Target, the sulfurtransferase TusA from Hyphomicrobiales: MIFGVSSTSLDLRGLNCPLPVLRTRKMLRRLAHGCRLIVECTDPLAVIDIPHLLRETGDTLEHQEASNGLFIFHIKRGKG

Starting nanobody, numbered sequentially along the chain: EVQLVESGGGLVQAGGSLRLSCVASGIIPDDAILAWYRQPPGNERDWVATIHETRTGYADSVKGRFTVSRDNAKNTLYLQMNSLEPEDTATYYCWDWGRKIWGQGTLVTVSS

Predicted starting complex, target first:
Amino acid sequence: MIFGVSSTSLDLRGLNCPLPVLRTRKMLRRLAHGCRLIVECTDPLAVIDIPHLLRETGDTLEHQEASNGLFIFHIKRGKG
Amino acid sequence: EVQLVESGGGLVQAGGSLRLSCVASGIIPDDAILAWYRQPPGNERDWVATIHETRTGYADSVKGRFTVSRDNAKNTLYLQMNSLEPEDTATYYCWDWGRKIWGQGTLVTVSS
């Protein structure tokens, strides 16, 4: 079986700092190179904290969305 | 009751710059989470930038061109907008996450 790219969702709505960062980091560690992670947050600090986390881990923020208090981060797992 | 009042909008040519201000009528705590949103004509409000203390976050479409900052002594939130594009045309609003209050908005029009 050949999986070129997979996508995982992580629902962190209702969780506040520091939990969104901690849970996102934990999930990223479980994902293989090239896998995608979609993270949903309602914490207003997520738009600061998640991009900062990804710079530290070497993963890519491909896209982020913001609507009605919901922030969605489309992340690609890097080499690591 | 705190009110937020935006100003500094206007007509500007593409490539130009504007600085928006948002003045609060009362004291906003130093640790408030403050943001700029914008509403393009006929569209929903889109998030632009957030500031908490000295840390900032930006929407993909404005990163590198816009800078949010705050002057606590003046109760003022700023948005410096550089390299403006026609797609930046919108009514710009400031937002206080803790109090759930919006300003009334200031119109920015970017002509090509």

Nothing was measured at the bench: all structures and effects on binding are a model's predictions.

## Step 1: R55V

Under R55V, predicted affinity for the target fell sharply. In the binder's CDR2, R55 had rested against target I48 and formed a salt bridge with target D49, both on a helix. Valine is short and uncharged, so it could not keep that bridge, which may have contributed. The variant could not be placed reliably, and the starting design remained the baseline.

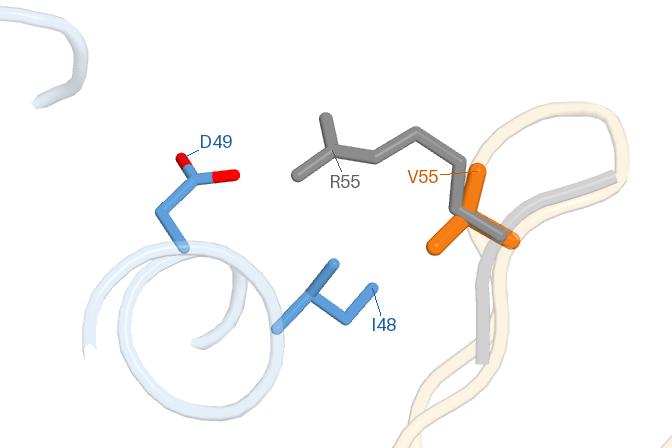
R55V beside target I48 and D49, with the old side chain gray, the new one orange and target residues blue. Each close-up shows one of several predicted models, with close polar atoms joined by dashes; only those that persist from model to model count as bonds in the text.

## Step 2: R55K and G57K

The R55K, G57K variant was predicted to bind far worse and was discarded. Lysine kept the positive charge at binder position 55 but added bulk at G57, which had only grazed target V47 and I48. No dependable binding geometry emerged, and either mutation could have been responsible.

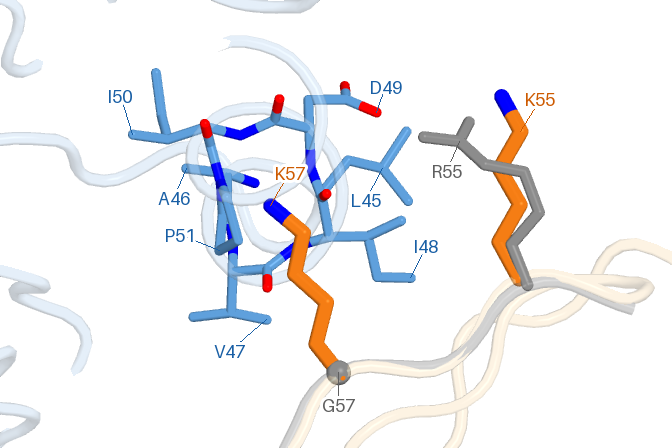
R55K and G57K laid onto the earlier pose, near target V47, I48 and D49.

## Step 3: A59G

Taken on its own, A59G appeared roughly neutral for predicted binding. The binder's CDR2 alanine had brushed Q64 on a target strand, and glycine did the same, suggesting that the methyl group contributed little. The baseline kept alanine.

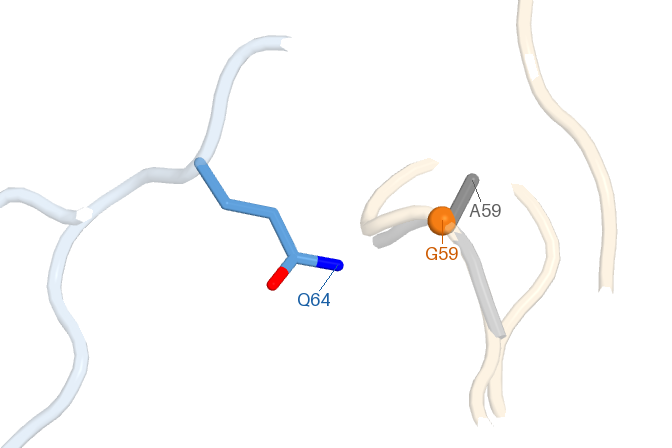
A59G beside target Q64.

## Step 4: T50I

With T50I, the target was expected to be held more weakly. T50, in the binder's CDR2, had sat against target V47. Isoleucine might seem a good partner for valine, but it is larger than threonine and lacks the hydroxyl. Either difference may have disturbed the fit. The pose became uncertain, and threonine stayed.

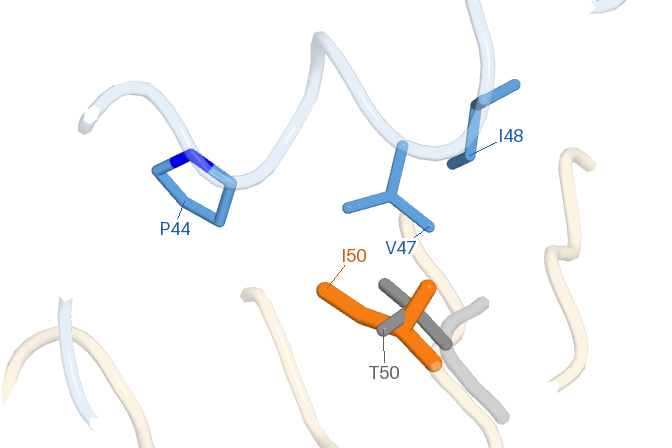
T50I near target P44, V47 and I48.

## Step 5: R55M and G57A

As for the R55M, G57A variant, it bound far worse in the model. Methionine offered a long nonpolar chain for target I48 but no charge for D49, while alanine added a methyl near target V47 and I48. Without a reliable pose, their effects could not be separated, and neither was kept.

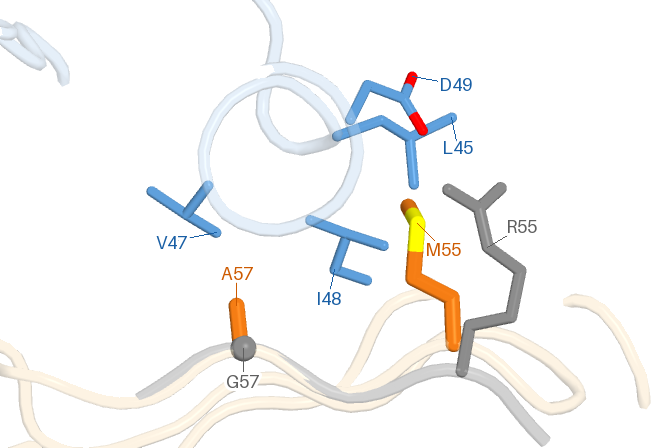
R55M and G57A laid onto the earlier pose, near target L45, V47, I48 and D49.

## Step 6: R55N

Under R55N, computed affinity dropped steeply. Asparagine can donate hydrogen bonds, but it lacks the reach and charge with which arginine had engaged target I48 and D49. Polarity alone was apparently no substitute: the model found no convincing placement, and the baseline stood.

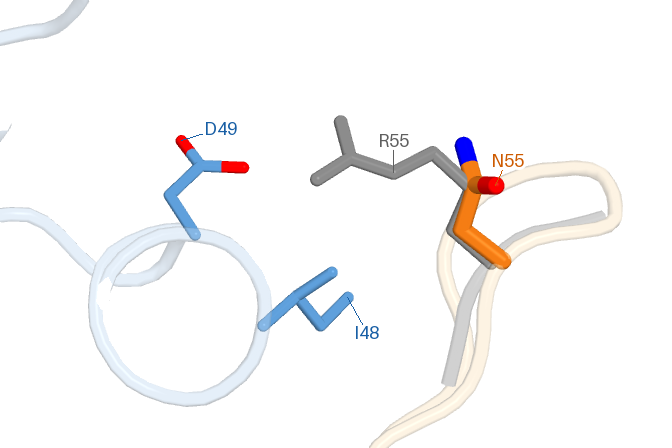
R55N beside target I48 and D49.

## Step 7: T56S

The T56S variant was predicted to bind better and became the baseline. This CDR2 residue of the binder made only glancing contact with target I48, both before and after, so the contacts did not explain the gain. Removing threonine's branching methyl may have let the loop settle more easily.

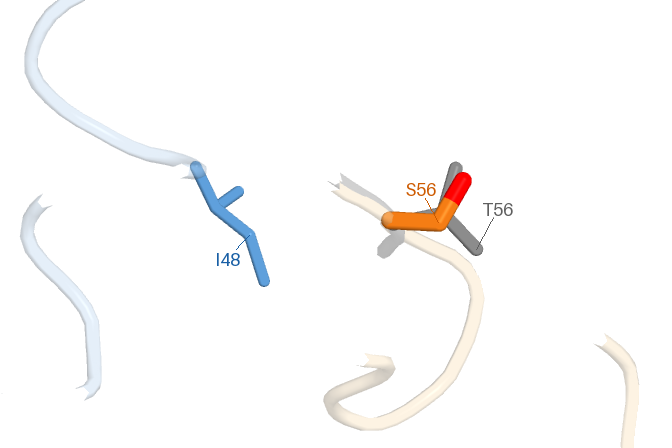
T56S beside target I48.

## Step 8: R55E

By itself, R55E appeared to disfavor binding strongly in the prediction. It replaced the binder's positive partner for target D49 with a negative charge, plausibly turning attraction into repulsion. No trustworthy pose was found, and the T56S baseline was retained.

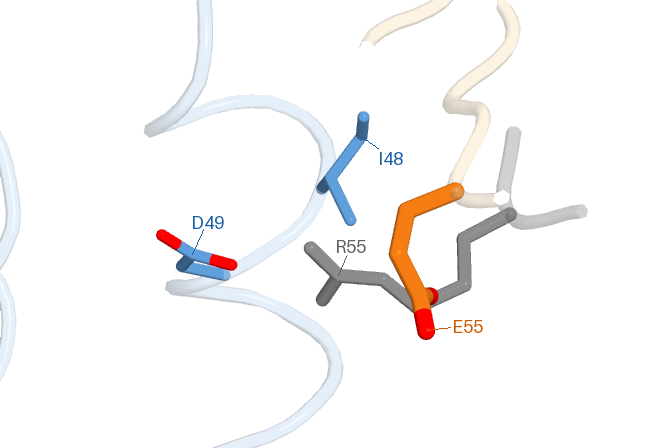
R55E beside target I48 and D49.

## Step 9: R55V

With R55V, now alongside S56, the target was expected to be held far more weakly. As in step 1, the binder gave up the arginine that had met target I48 and D49, and its placement became unreliable. The neighboring serine did not make valine acceptable, so the baseline was unchanged.

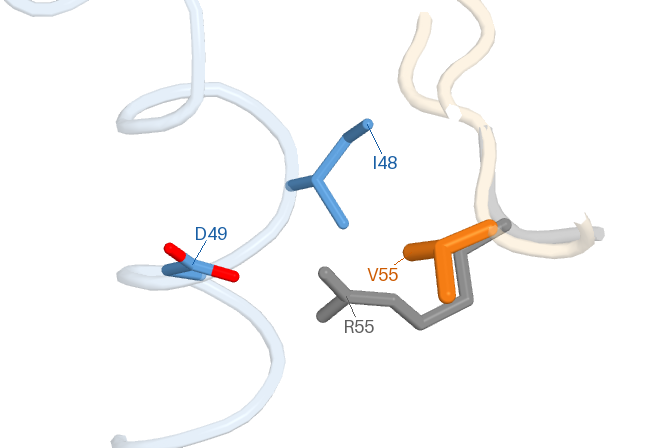
R55V laid onto the earlier pose, beside target I48 and D49.

## Step 10: Y58K

As for the Y58K variant, it bound better in the model and joined T56S in the baseline. Binder position 58, in CDR2, formed a backbone hydrogen bond to target Q64 with either residue. Main-chain bonds can survive a complete change of side chain, as this one did. No new contact accounted for lysine's advantage.

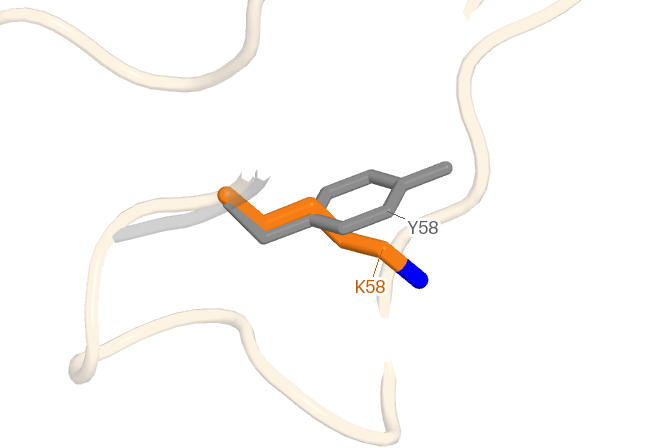
Y58K, with no target residue close enough to be drawn.

## Step 11: W97L

Under W97L, predicted affinity fell sharply. W97, in the binder's CDR3, lay against target P44. Flat aromatic rings often pair well with proline, and leucine, though hydrophobic, offers no such face. That may be why the pose became uncertain, and the mutation was dropped.

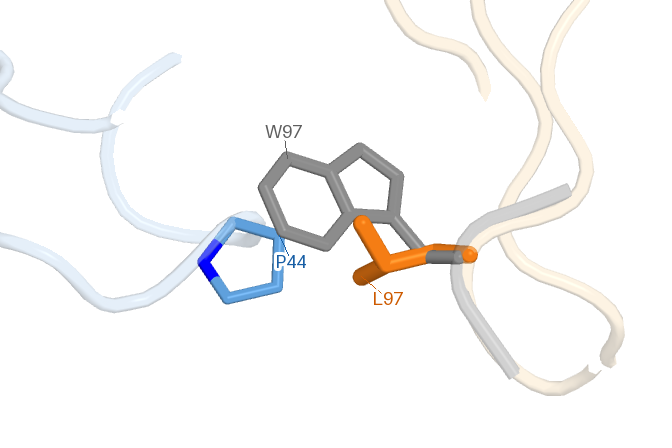
W97L laid onto the earlier pose, beside target P44.

## Step 12: R55G and W97Y

The R55G, W97Y variant was predicted to bind better, and both mutations entered the baseline. Binder R55 had been in contact with the target's I48 and H52 and had bridged to D49, whereas glycine merely skimmed I48. Tyrosine at binder position 97 preserved an aromatic contact with target P44.

The salt bridge was therefore dispensable in this combination, and its loss could not be the whole explanation for the earlier results at position 55. Glycine may have allowed a loop shape that other replacements could not, or tyrosine may have compensated. Neither was tried alone, so the gain belonged to the pair.

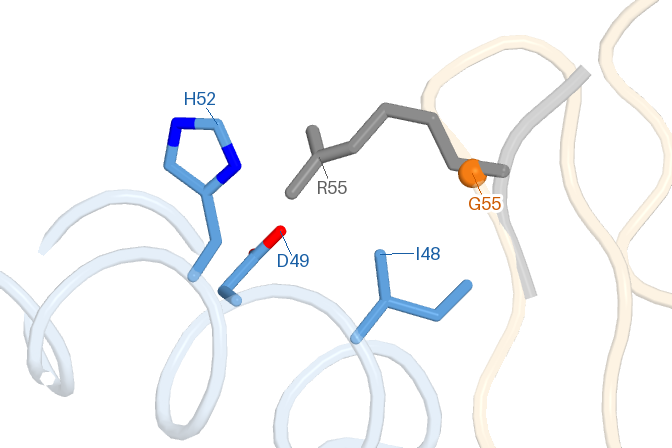
R55G near target I48, D49 and H52.

## Step 13: T50S

Taken alone, T50S appeared strongly unfavorable for predicted binding. Serine kept the binder's hydroxyl but removed a methyl from the side chain touching target V47, and no reliable pose remained. Together with step 4, this suggested a snug site that suited threonine's size and shape. T50 stayed.

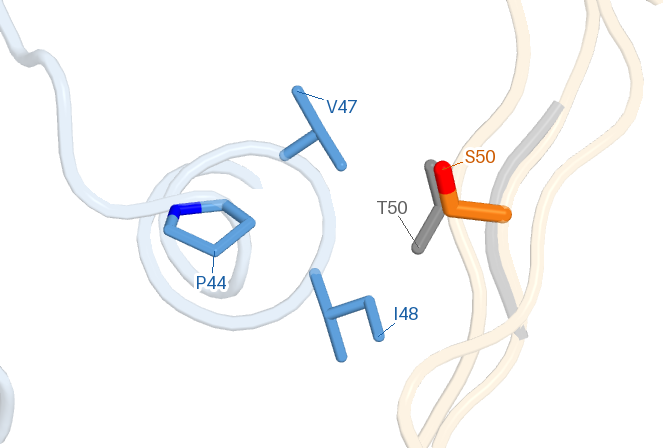
T50S laid onto the earlier pose, near target P44, V47 and I48.

## Step 14: H52F

With H52F, the target was expected to be held much more weakly. The binder's H52, in CDR2, had leaned on target L45. Phenylalanine is more hydrophobic, but it is also larger and lacks histidine's hydrogen-bonding nitrogens, either of which may have mattered. The variant could not be positioned with confidence and was set aside.

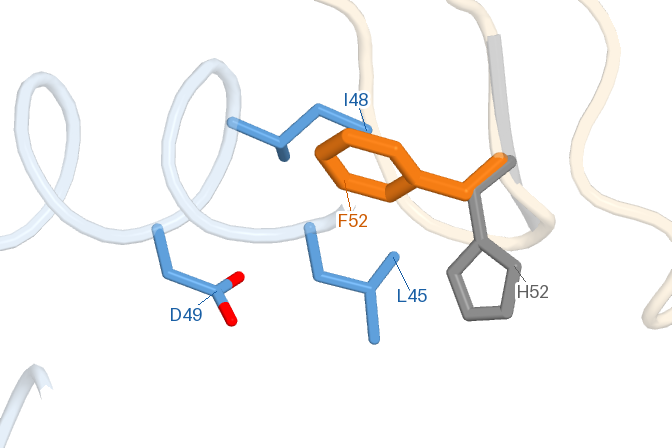
Binder H52F laid onto the earlier pose, near target L45, I48 and D49.

## Step 15: I33E

As for the I33E variant, it bound far worse in the model. I33, in the binder's CDR1, had nestled against target P44 and L45. Glutamate probably suited this nonpolar patch poorly, because burying a charge without a partner is costly. The pose was no longer dependable, and isoleucine was retained.

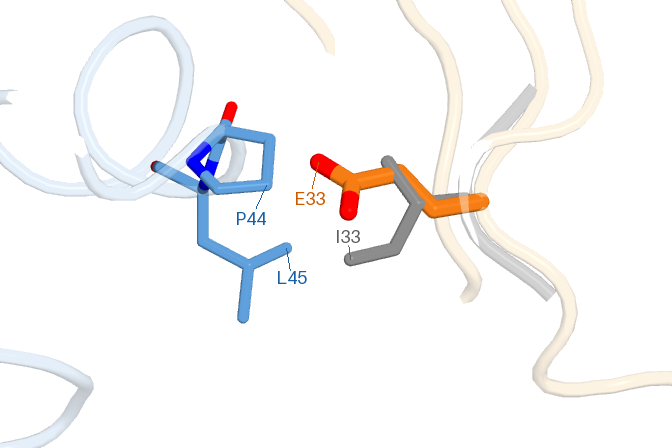
I33E laid onto the earlier pose, beside target P44 and L45.

## Step 16: S56T and G57N

Under S56T and G57N together, computed affinity went down steeply. Both binder residues had lightly touched target V47 and I48, and both grew larger, possibly crowding the loop against the helix. S56T also reversed step 7, but the share due to each mutation was unknown. The placement was unreliable, and neither was adopted.

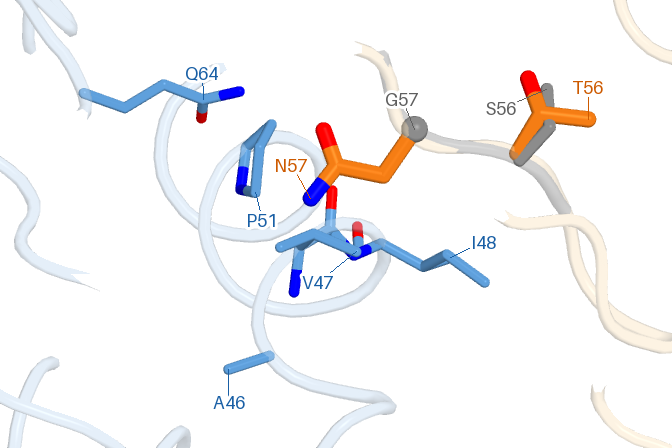
S56T and G57N laid onto the earlier pose, near target V47, I48 and Q64.

## Step 17: A59L

The A59L variant was predicted to bind worse, so alanine stayed. The binder's light contact with target Q64 disappeared, and leucine made no lasting contact in its place. Since glycine had been tolerated, this position seemed to suit small residues.

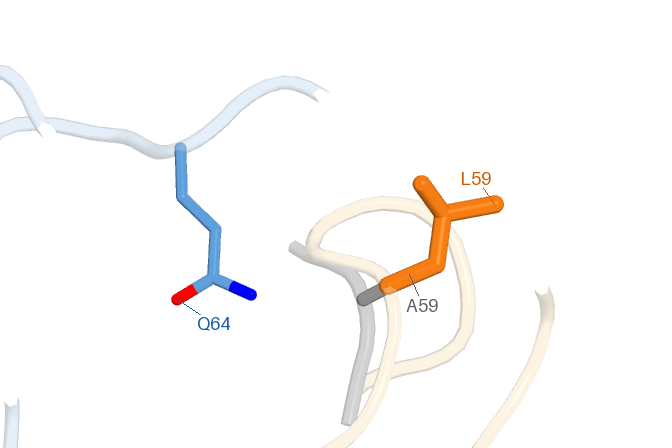
A59L near target Q64.

## Step 18: G57A

On its own, G57A appeared to disfavor binding in the prediction and was not kept. Alanine pressed more fully against target V47 and I48 than the binder's glycine had, so closer contact did not mean a better design. The methyl may have displaced the loop or restricted its backbone, an idea consistent with every other variant that changed G57.

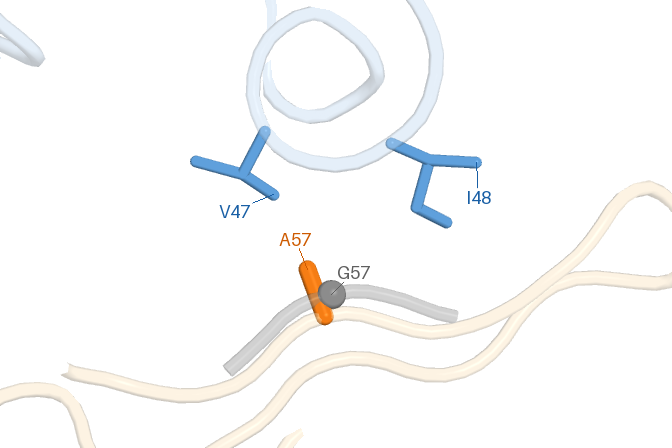
G57A beside target V47 and I48.

## The final design

The best design overall came from step 12 and carried R55G, T56S, Y58K and W97Y. It was predicted to bind far better than the start, although its modelled interface was only moderately certain.

Final sequence: EVQLVESGGGLVQAGGSLRLSCVASGIIPDDAILAWYRQPPGNERDWVATIHETGSGKADSVKGRFTVSRDNAKNTLYLQMNSLEPEDTATYYCWDYGRKIWGQGTLVTVSS

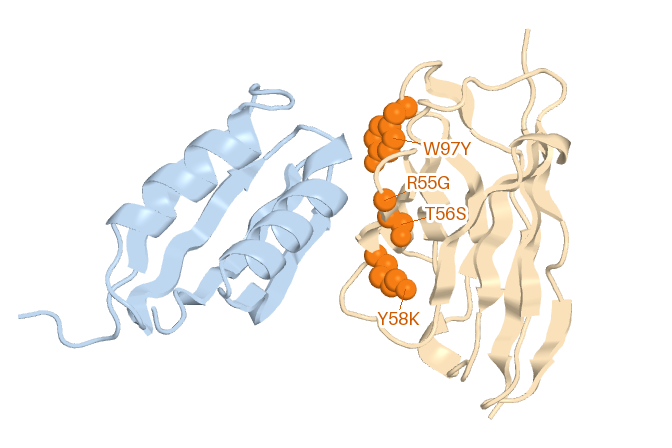
The whole final complex, with the target pale blue, the binder pale orange and side chains that differ from the start as orange spheres.

## What the predictions favored

The predictions favored a close fit over the target's nonpolar helical residues P44, L45 and V47. Binder I33 supplied a hydrophobic side chain for P44 and L45, and position 97 an aromatic ring for P44, tyrosine in the final design. Binder H52 met L45, and T50 met V47 with a small, branched side chain. Framework W47, never mutated, covered target V47, A66 and F71.

Along the target strand, binder position 58 made a backbone hydrogen bond to Q64, with lysine preferred to tyrosine. Binder D60, also untested, hydrogen-bonded to target H63 and the backbone of Q64.

Near target I48, the predictions favored a compact binder loop of G55, S56 and G57, with G55 supported only in company with Y97. While W97 was present, arginine was preferred at 55 over every replacement tried.

In the binder, they argued against an acidic residue at 33 or 55, isoleucine or serine at 50, phenylalanine at 52, anything larger than glycine at 57, and leucine at 59 or 97.